# A nanobody against a primosomal protein domain, mutation by mutation

Our target is a bacterial protein containing a primosomal protein N C-terminal domain: MIHHLFRGPNPDKLKFVAETWARRVEAKLGGVVEVRGPVPSPIEKIKDEYRYQVWYFTNSVTKVIPELAKLRDEFTWPDGVTQVLDVDPVNLV

And here is our starting nanobody: QVQLVESGGGLVQAGDSLRLSCAASGRTSDLDGVAWFRQAPGKEREFVAAIRLSDGRTYYADSVRGRFTISKDNAKNTVNLRMNSLKSEDTAIYYCAAAKLITDRFVHREDFYDYWGQGTQVTVSS

Predicted structure:
Amino acid sequence: MIHHLFRGPNPDKLKFVAETWARRVEAKLGGVVEVRGPVPSPIEKIKDEYRYQVWYFTNSVTKVIPELAKLRDEFTWPDGVTQVLDVDPVNLV
Amino acid sequence: QVQLVESGGGLVQAGDSLRLSCAASGRTSDLDGVAWFRQAPGKEREFVAAIRLSDGRTYYADSVRGRFTISKDNAKNTVNLRMNSLKSEDTAIYYCAAAKLITDRFVHREDFYDYWGQGTQVTVSS
Repeated sequence: MIHHLFRGPNPDKLKFVAETWARRVEAKLGGVVEVRGPVPSPIEKIKDEYRYQVWYFTNSVTKVIPELAKLRDEFTWPDGVTQVLDVDPVNLV
Repeated sequence: QVQLVESGGGLVQAGDSLRLSCAASGRTSDLDGVAWFRQAPGKEREFVAAIRLSDGRTYYADSVRGRFTISKDNAKNTVNLRMNSLKSEDTAIYYCAAAKLITDRFVHREDFYDYWGQGTQVTVSS
């Protein structure tokens, strides 16, 4: 599975952007990836930043990652939203 | 990446009309919405009107509904605010703002707007 972290100081904006992105991924890649989230991270707010997570489940991580990266690079990210893809999260627990 | 420049402000009499323009330059294809906000002396900045660029849908604060009209001019690449029946309480600095992503629910929230102009003064004398 693939982990996608969203961070920013504005929780309403962060949630809205993450939801919009997740719908875009489902529309473009829903046939090959299952999208879960966005959900708040277990560690809520740290130093005036909120966090949301999206998870992508697929039978072929190596095939999906290039498509996710292409879609991410085409997406128009609003100011105040930082997003990070993590291909093989070391800590799955 | 996007620059916004307001024009058209000035001193007018109560009951007059005025037209503000917001010219956008730079990567304007990334924009989803344009709005006008205003700030009167001693008050917080407040939402006035917005237009969603993809479909032209418009939004108005209750205080200006029926008197103000927001529109886009694709030939000039401007968003205009026509203000009719001006009142002294319309006196404010008017700011143009633009957003990369806009939604009905948060169209009035200034923290959703990524780019801001410097503002133009509108003064309505009684």

On the target, the site combines a helical stretch, carrying D12, K13, F16, V17 and T20, with loop residues N10 and T76 through D79. The nanobody, numbered sequentially, reaches it mostly through CDR3, with D30 of CDR1 resting on the target's T76.

Every structure and outcome you'll hear about is predicted by a model, and nothing has been measured. Each step mutates the best design so far, which I'll call the reference. Mutated residues are always the binder's, and their partners are the target's.

## Step 1: D114→R

We begin in CDR3. D114 forms a salt bridge with K13 and hydrogen-bonds to the backbone of D79, packing against that residue despite their shared charge.

D114→R is a large predicted loss for binding. The model finds no convincing placement for the binder. Arginine might suit D79, but it probably repels K13, so we keep the aspartate.

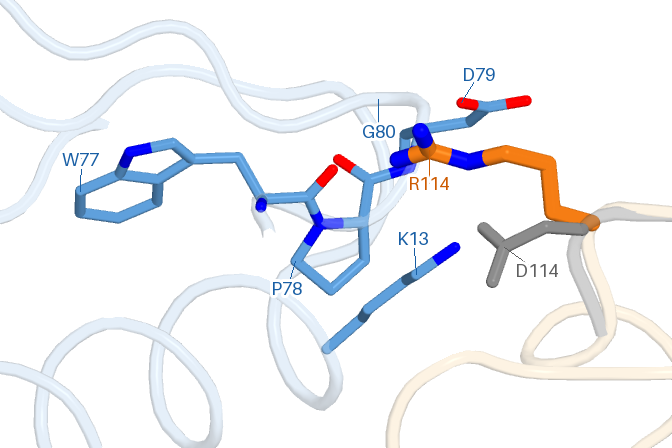
D114→R overlaid on the reference pose near K13 and D79, with the old side chain gray, the new one orange and target residues blue. Throughout, dashed lines are the polar contacts of just the one model drawn; the text counts only contacts that most of the models share.

## Step 2: K100→E and R109→P

Both sit in CDR3. K100 lies against T76 and P78, hydrogen-bonds to the W77 backbone and pairs with D79. R109 makes a salt bridge with D12.

Predicted affinity goes sharply down, and we discard the pair. No reliable pose emerges. Glutamate could repel D79, while proline gives up a charge and may bend the loop, but we can't separate these effects.

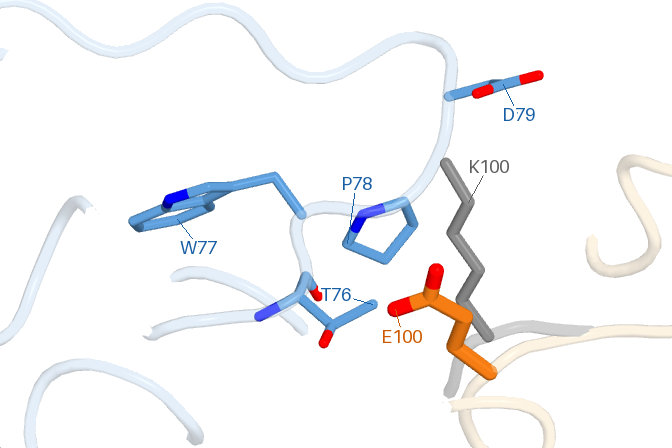
K100→E overlaid on the reference pose, beside target residues T76 through D79.

## Step 3: D32→E

D32, in CDR1, has no lasting contact with the target.

With D32→E, the binder is expected to bind about as tightly, so the reference stands. Glutamate makes no steady contact either, which probably explains the tolerance. Elsewhere, the binder's L101 trades T20 for F75.

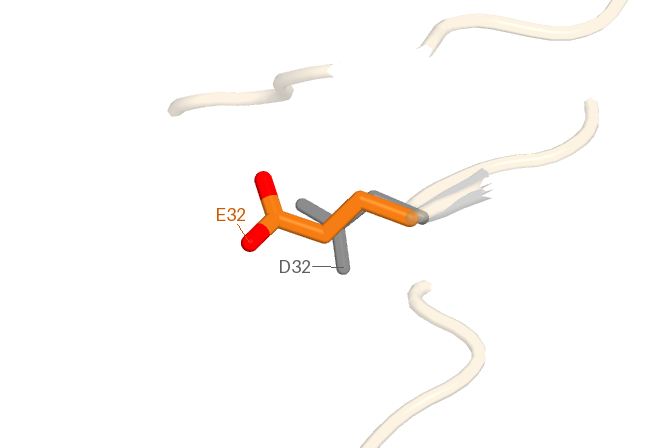
D32→E, with no target residue near enough to draw.

## Step 4: F106→W and D114→L

Back in CDR3, F106 rests against D12, and D114 holds K13 and the D79 backbone.

I'd call this pair a heavy loser for predicted binding, and we leave it behind. The pose becomes uncertain. Leucine can't replace aspartate's polar bonds, and tryptophan may be too bulky; either could be responsible.

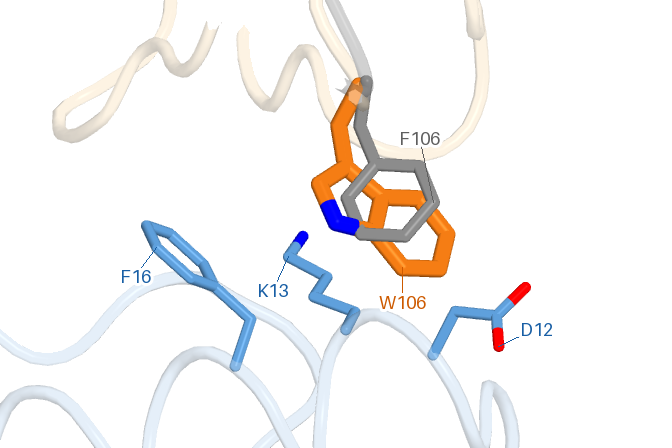
F106→W overlaid on the reference pose, near D12, K13 and F16.

## Step 5: K100→A and R105→D

K100 reaches along the target loop from T76 to D79, whereas R105, also in CDR3, has no regular partner.

Together they are a predicted loss for binding, and we keep neither. The model can't place this variant with confidence. Losing the salt bridge to D79 is a plausible cause, though reversing the charge at 105 may matter too.

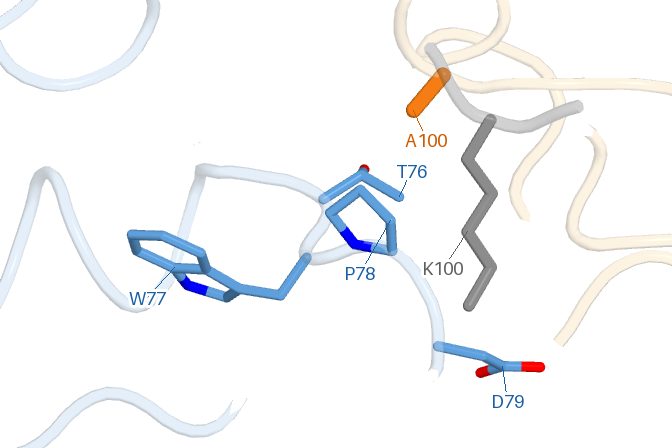
K100→A beside target residues T76, W77, P78 and D79.

## Step 6: K100→Y and D114→K

Now we change both residues that meet D79: K100, which pairs with it, and D114, which binds its backbone and pairs with K13.

Computed affinity drops steeply, so the reference stays. There is no trustworthy pose to inspect. I suspect the charges, since tyrosine can't form a salt bridge and lysine at 114 would face another lysine.

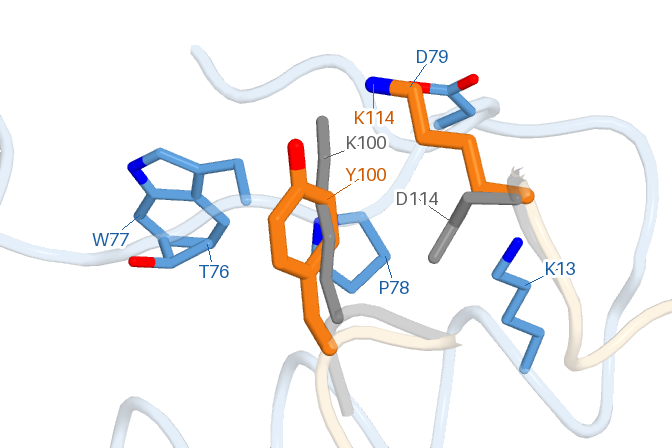
K100→Y and D114→K overlaid on the reference pose, with K13 and T76 through D79.

## Step 7: R109→Y and D114→A

These two form salt bridges to neighbors on the target helix, R109 to D12 and D114 to K13.

With both mutations, the binder is expected to bind far less tightly, and we drop them. Its position is left unresolved. Two neutral side chains presumably forfeit both bridges, though we can't say what each costs.

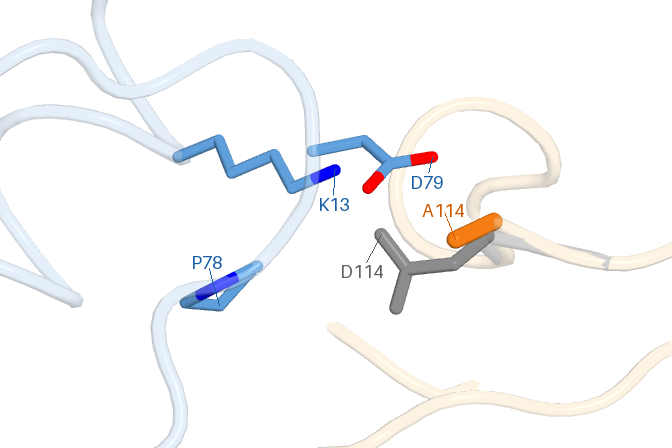
D114→A overlaid on the reference pose, near K13, P78 and D79.

## Step 8: T103→S and F106→Y

In CDR3, T103 leans on the ring of F16, and F106 lies against D12.

I'd call this pair a big winner for predicted binding, and it becomes our reference. S103 still touches F16, while Y106 keeps the D12 contact and adds a hydrogen bond to it. A hydroxyl plausibly suits that carboxylate better than a bare ring does, but the serine may share the credit.

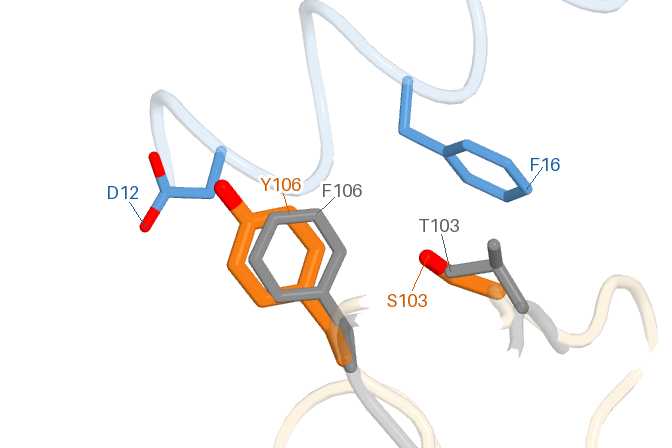
T103→S and F106→Y, shown with the target's D12 and F16.

## Step 9: I102→V

I102, in CDR3, only grazes F16.

I102→V is predicted to be roughly neutral for binding, so we keep isoleucine. Valine brushes F16 just as lightly, suggesting that the extra carbon does little at the interface.

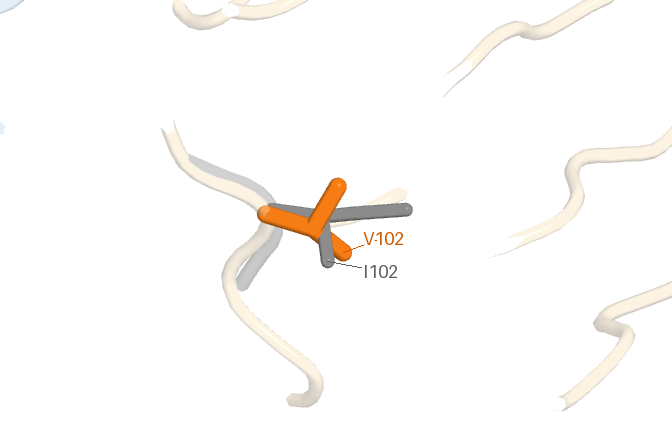
I102→V, with no target residue close enough to show.

## Step 10: L101→I and D111→E

Both are in CDR3. L101 nestles among F16, V17, T20 and P78. D111 hydrogen-bonds to N10 and has a backbone hydrogen bond to K13.

Predicted affinity falls a long way, and we reject the pair. I101 swaps T20 for F75, while E111 keeps both bonds and packs against N10. These contacts don't explain the drop, especially as the same swap came at no apparent cost in step 3.

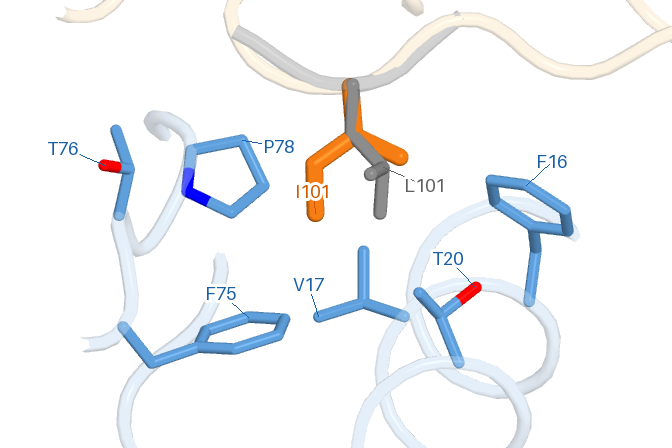
L101→I among target residues F16, V17, T20, F75, T76 and P78.

## Step 11: R52→L

We move to CDR2, where R52 makes no sustained contact with the target.

With R52→L, the binder is expected to bind more tightly, and this is our new reference. Leucine has no steady partner either, but the binder's Y106 now packs against F16 and no longer holds D12. The benefit may be indirect, through the way CDR3 settles.

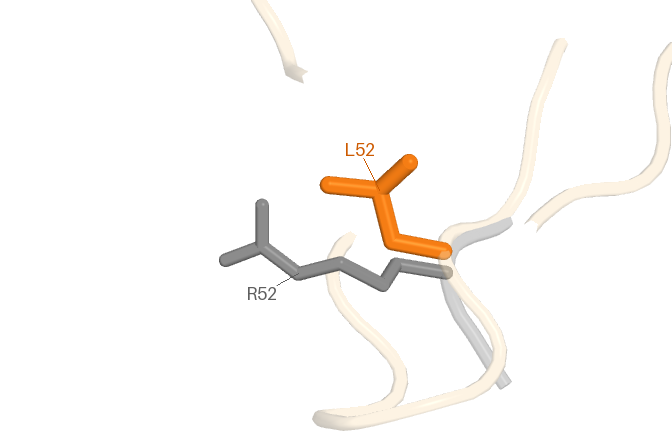
R52→L, with no target residue within drawing range.

## Step 12: K100→A

Here this mutation comes alone. In the current reference, K100 lies along T76 and P78 and pairs with D79.

I'd call K100→A a loser for predicted binding, so lysine stays. Alanine touches only P78. It seems that reaching T76 and pairing with D79 takes a long, positive side chain.

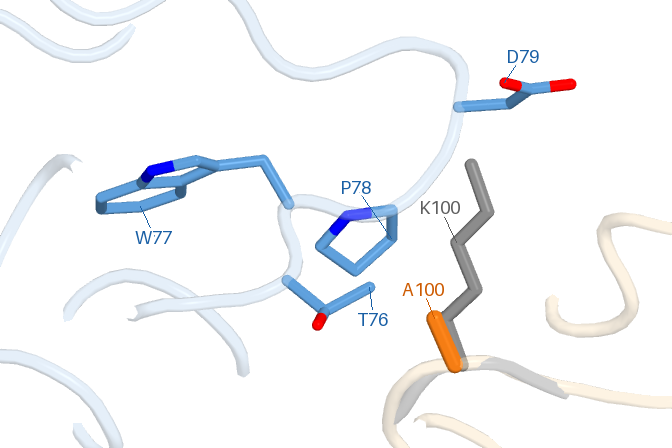
K100→A against the target loop from T76 to D79.

## Step 13: Y106→S

At this point, Y106 rests on the target's F16.

Y106→S is a major predicted loss for binding, and we keep tyrosine. Serine has no persistent contact with the target. A hydroxyl alone apparently isn't enough without the ring's reach and surface.

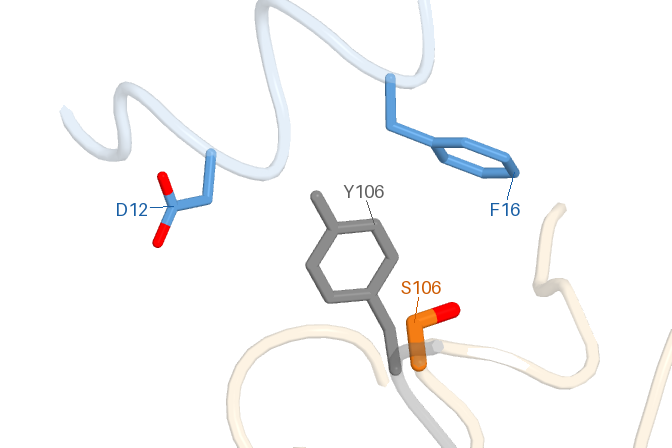
Y106→S, shown with the target's D12 and F16.

## Step 14: F112→L

F112, in CDR3, sits against D12, K13 and F16 on the helix.

Modelled affinity goes far down, so the reference is unchanged. No dependable pose remains. Leucine is hydrophobic too, so what's missing is probably the broad, flat ring that spans these residues.

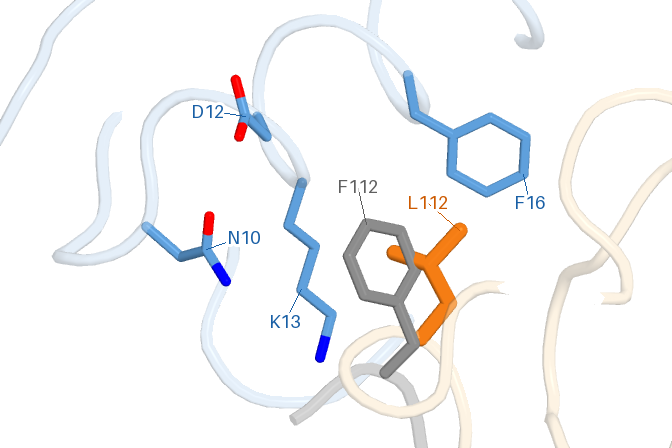
F112→L near target residues N10, D12, K13 and F16.

## Step 15: Y106→L and D111→S

Y106 contacts F16, and D111 hydrogen-bonds to N10.

With this pair, the binder is expected to bind much less tightly, and we pass on it. Yet L106 still meets F16, and S111 keeps the N10 bond and adds a backbone hydrogen bond to K13. The contacts offer no explanation, though the lost ring or lost charge might matter.

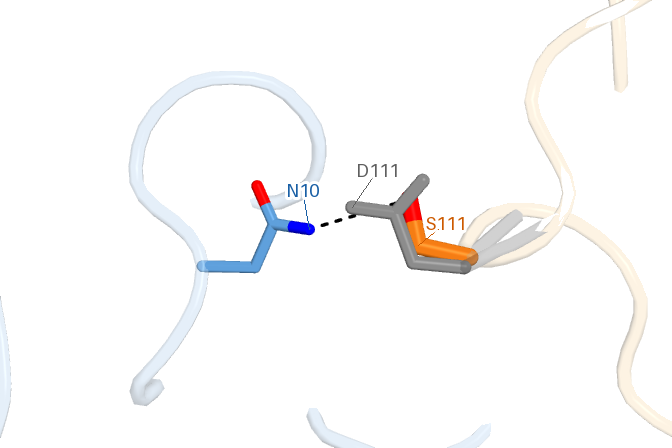
D111→S beside the target's N10.

## Step 16: S103→Q and D114→W

S103 touches F16. D114 pairs with K13, packs against P78 and D79, and bonds to the D79 backbone.

I'd call this pair a substantial loser for predicted binding, and we keep neither. The model settles on no clear pose. Both side chains grow and may crowd the interface, and tryptophan can't pair with K13.

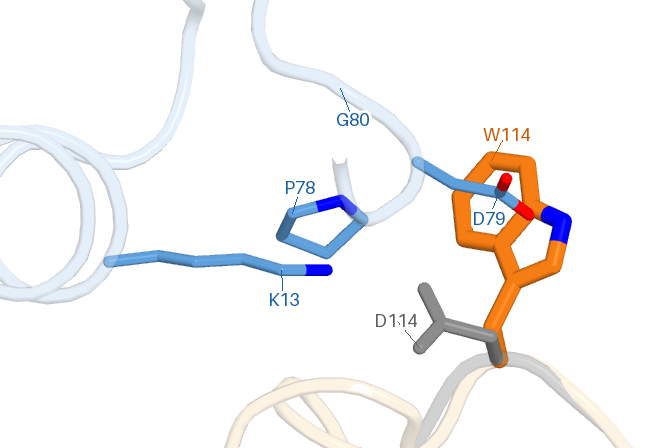
S103→Q's companion mutation, D114→W, overlaid on the reference pose near K13, P78, D79 and G80.

## The resulting design

Our best design comes from step 11 and carries R52→L, T103→S and F106→Y: QVQLVESGGGLVQAGDSLRLSCAASGRTSDLDGVAWFRQAPGKEREFVAAILLSDGRTYYADSVRGRFTISKDNAKNTVNLRMNSLKSEDTAIYYCAAAKLISDRYVHREDFYDYWGQGTQVTVSS

It is predicted to bind far better than the starting nanobody, and its interface is modelled with confidence.

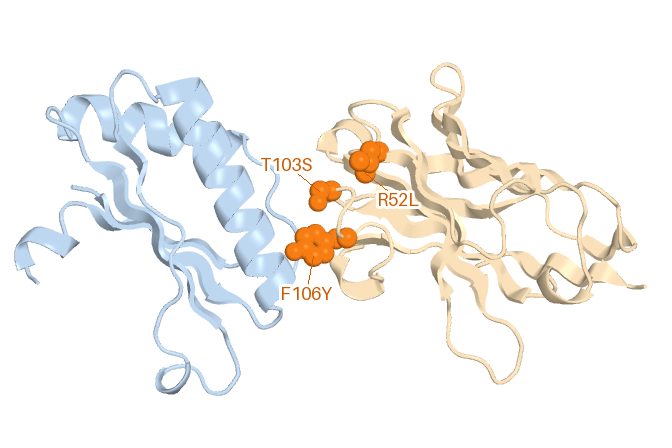
The whole final complex, with the target pale blue, the binder pale orange and the changed side chains as orange spheres.

## What this target wants

The predictions favor a hydrophobic center around the target's F16, ringed by matching charges. From the binder, that means aromatic rings at F112 and Y106, the small S103, and L101 filling the space between helix and loop. Serine at 103 and tyrosine at 106 arrived together, so their gain is shared.

Around that center, the predictions favor a positive K100 for the target's D79 and a negative D114 for its K13. R109 pairs with D12 and D111 bonds to N10, though neither was changed alone. Away from the interface, leucine is preferred to arginine at 52, while conservative changes at 32 and 102 make little difference.

So avoid shrinking the rings, trimming K100 or reversing the charge at 114. Every variant that replaced D114 is predicted to bind far worse, even though that aspartate sits beside another negative charge.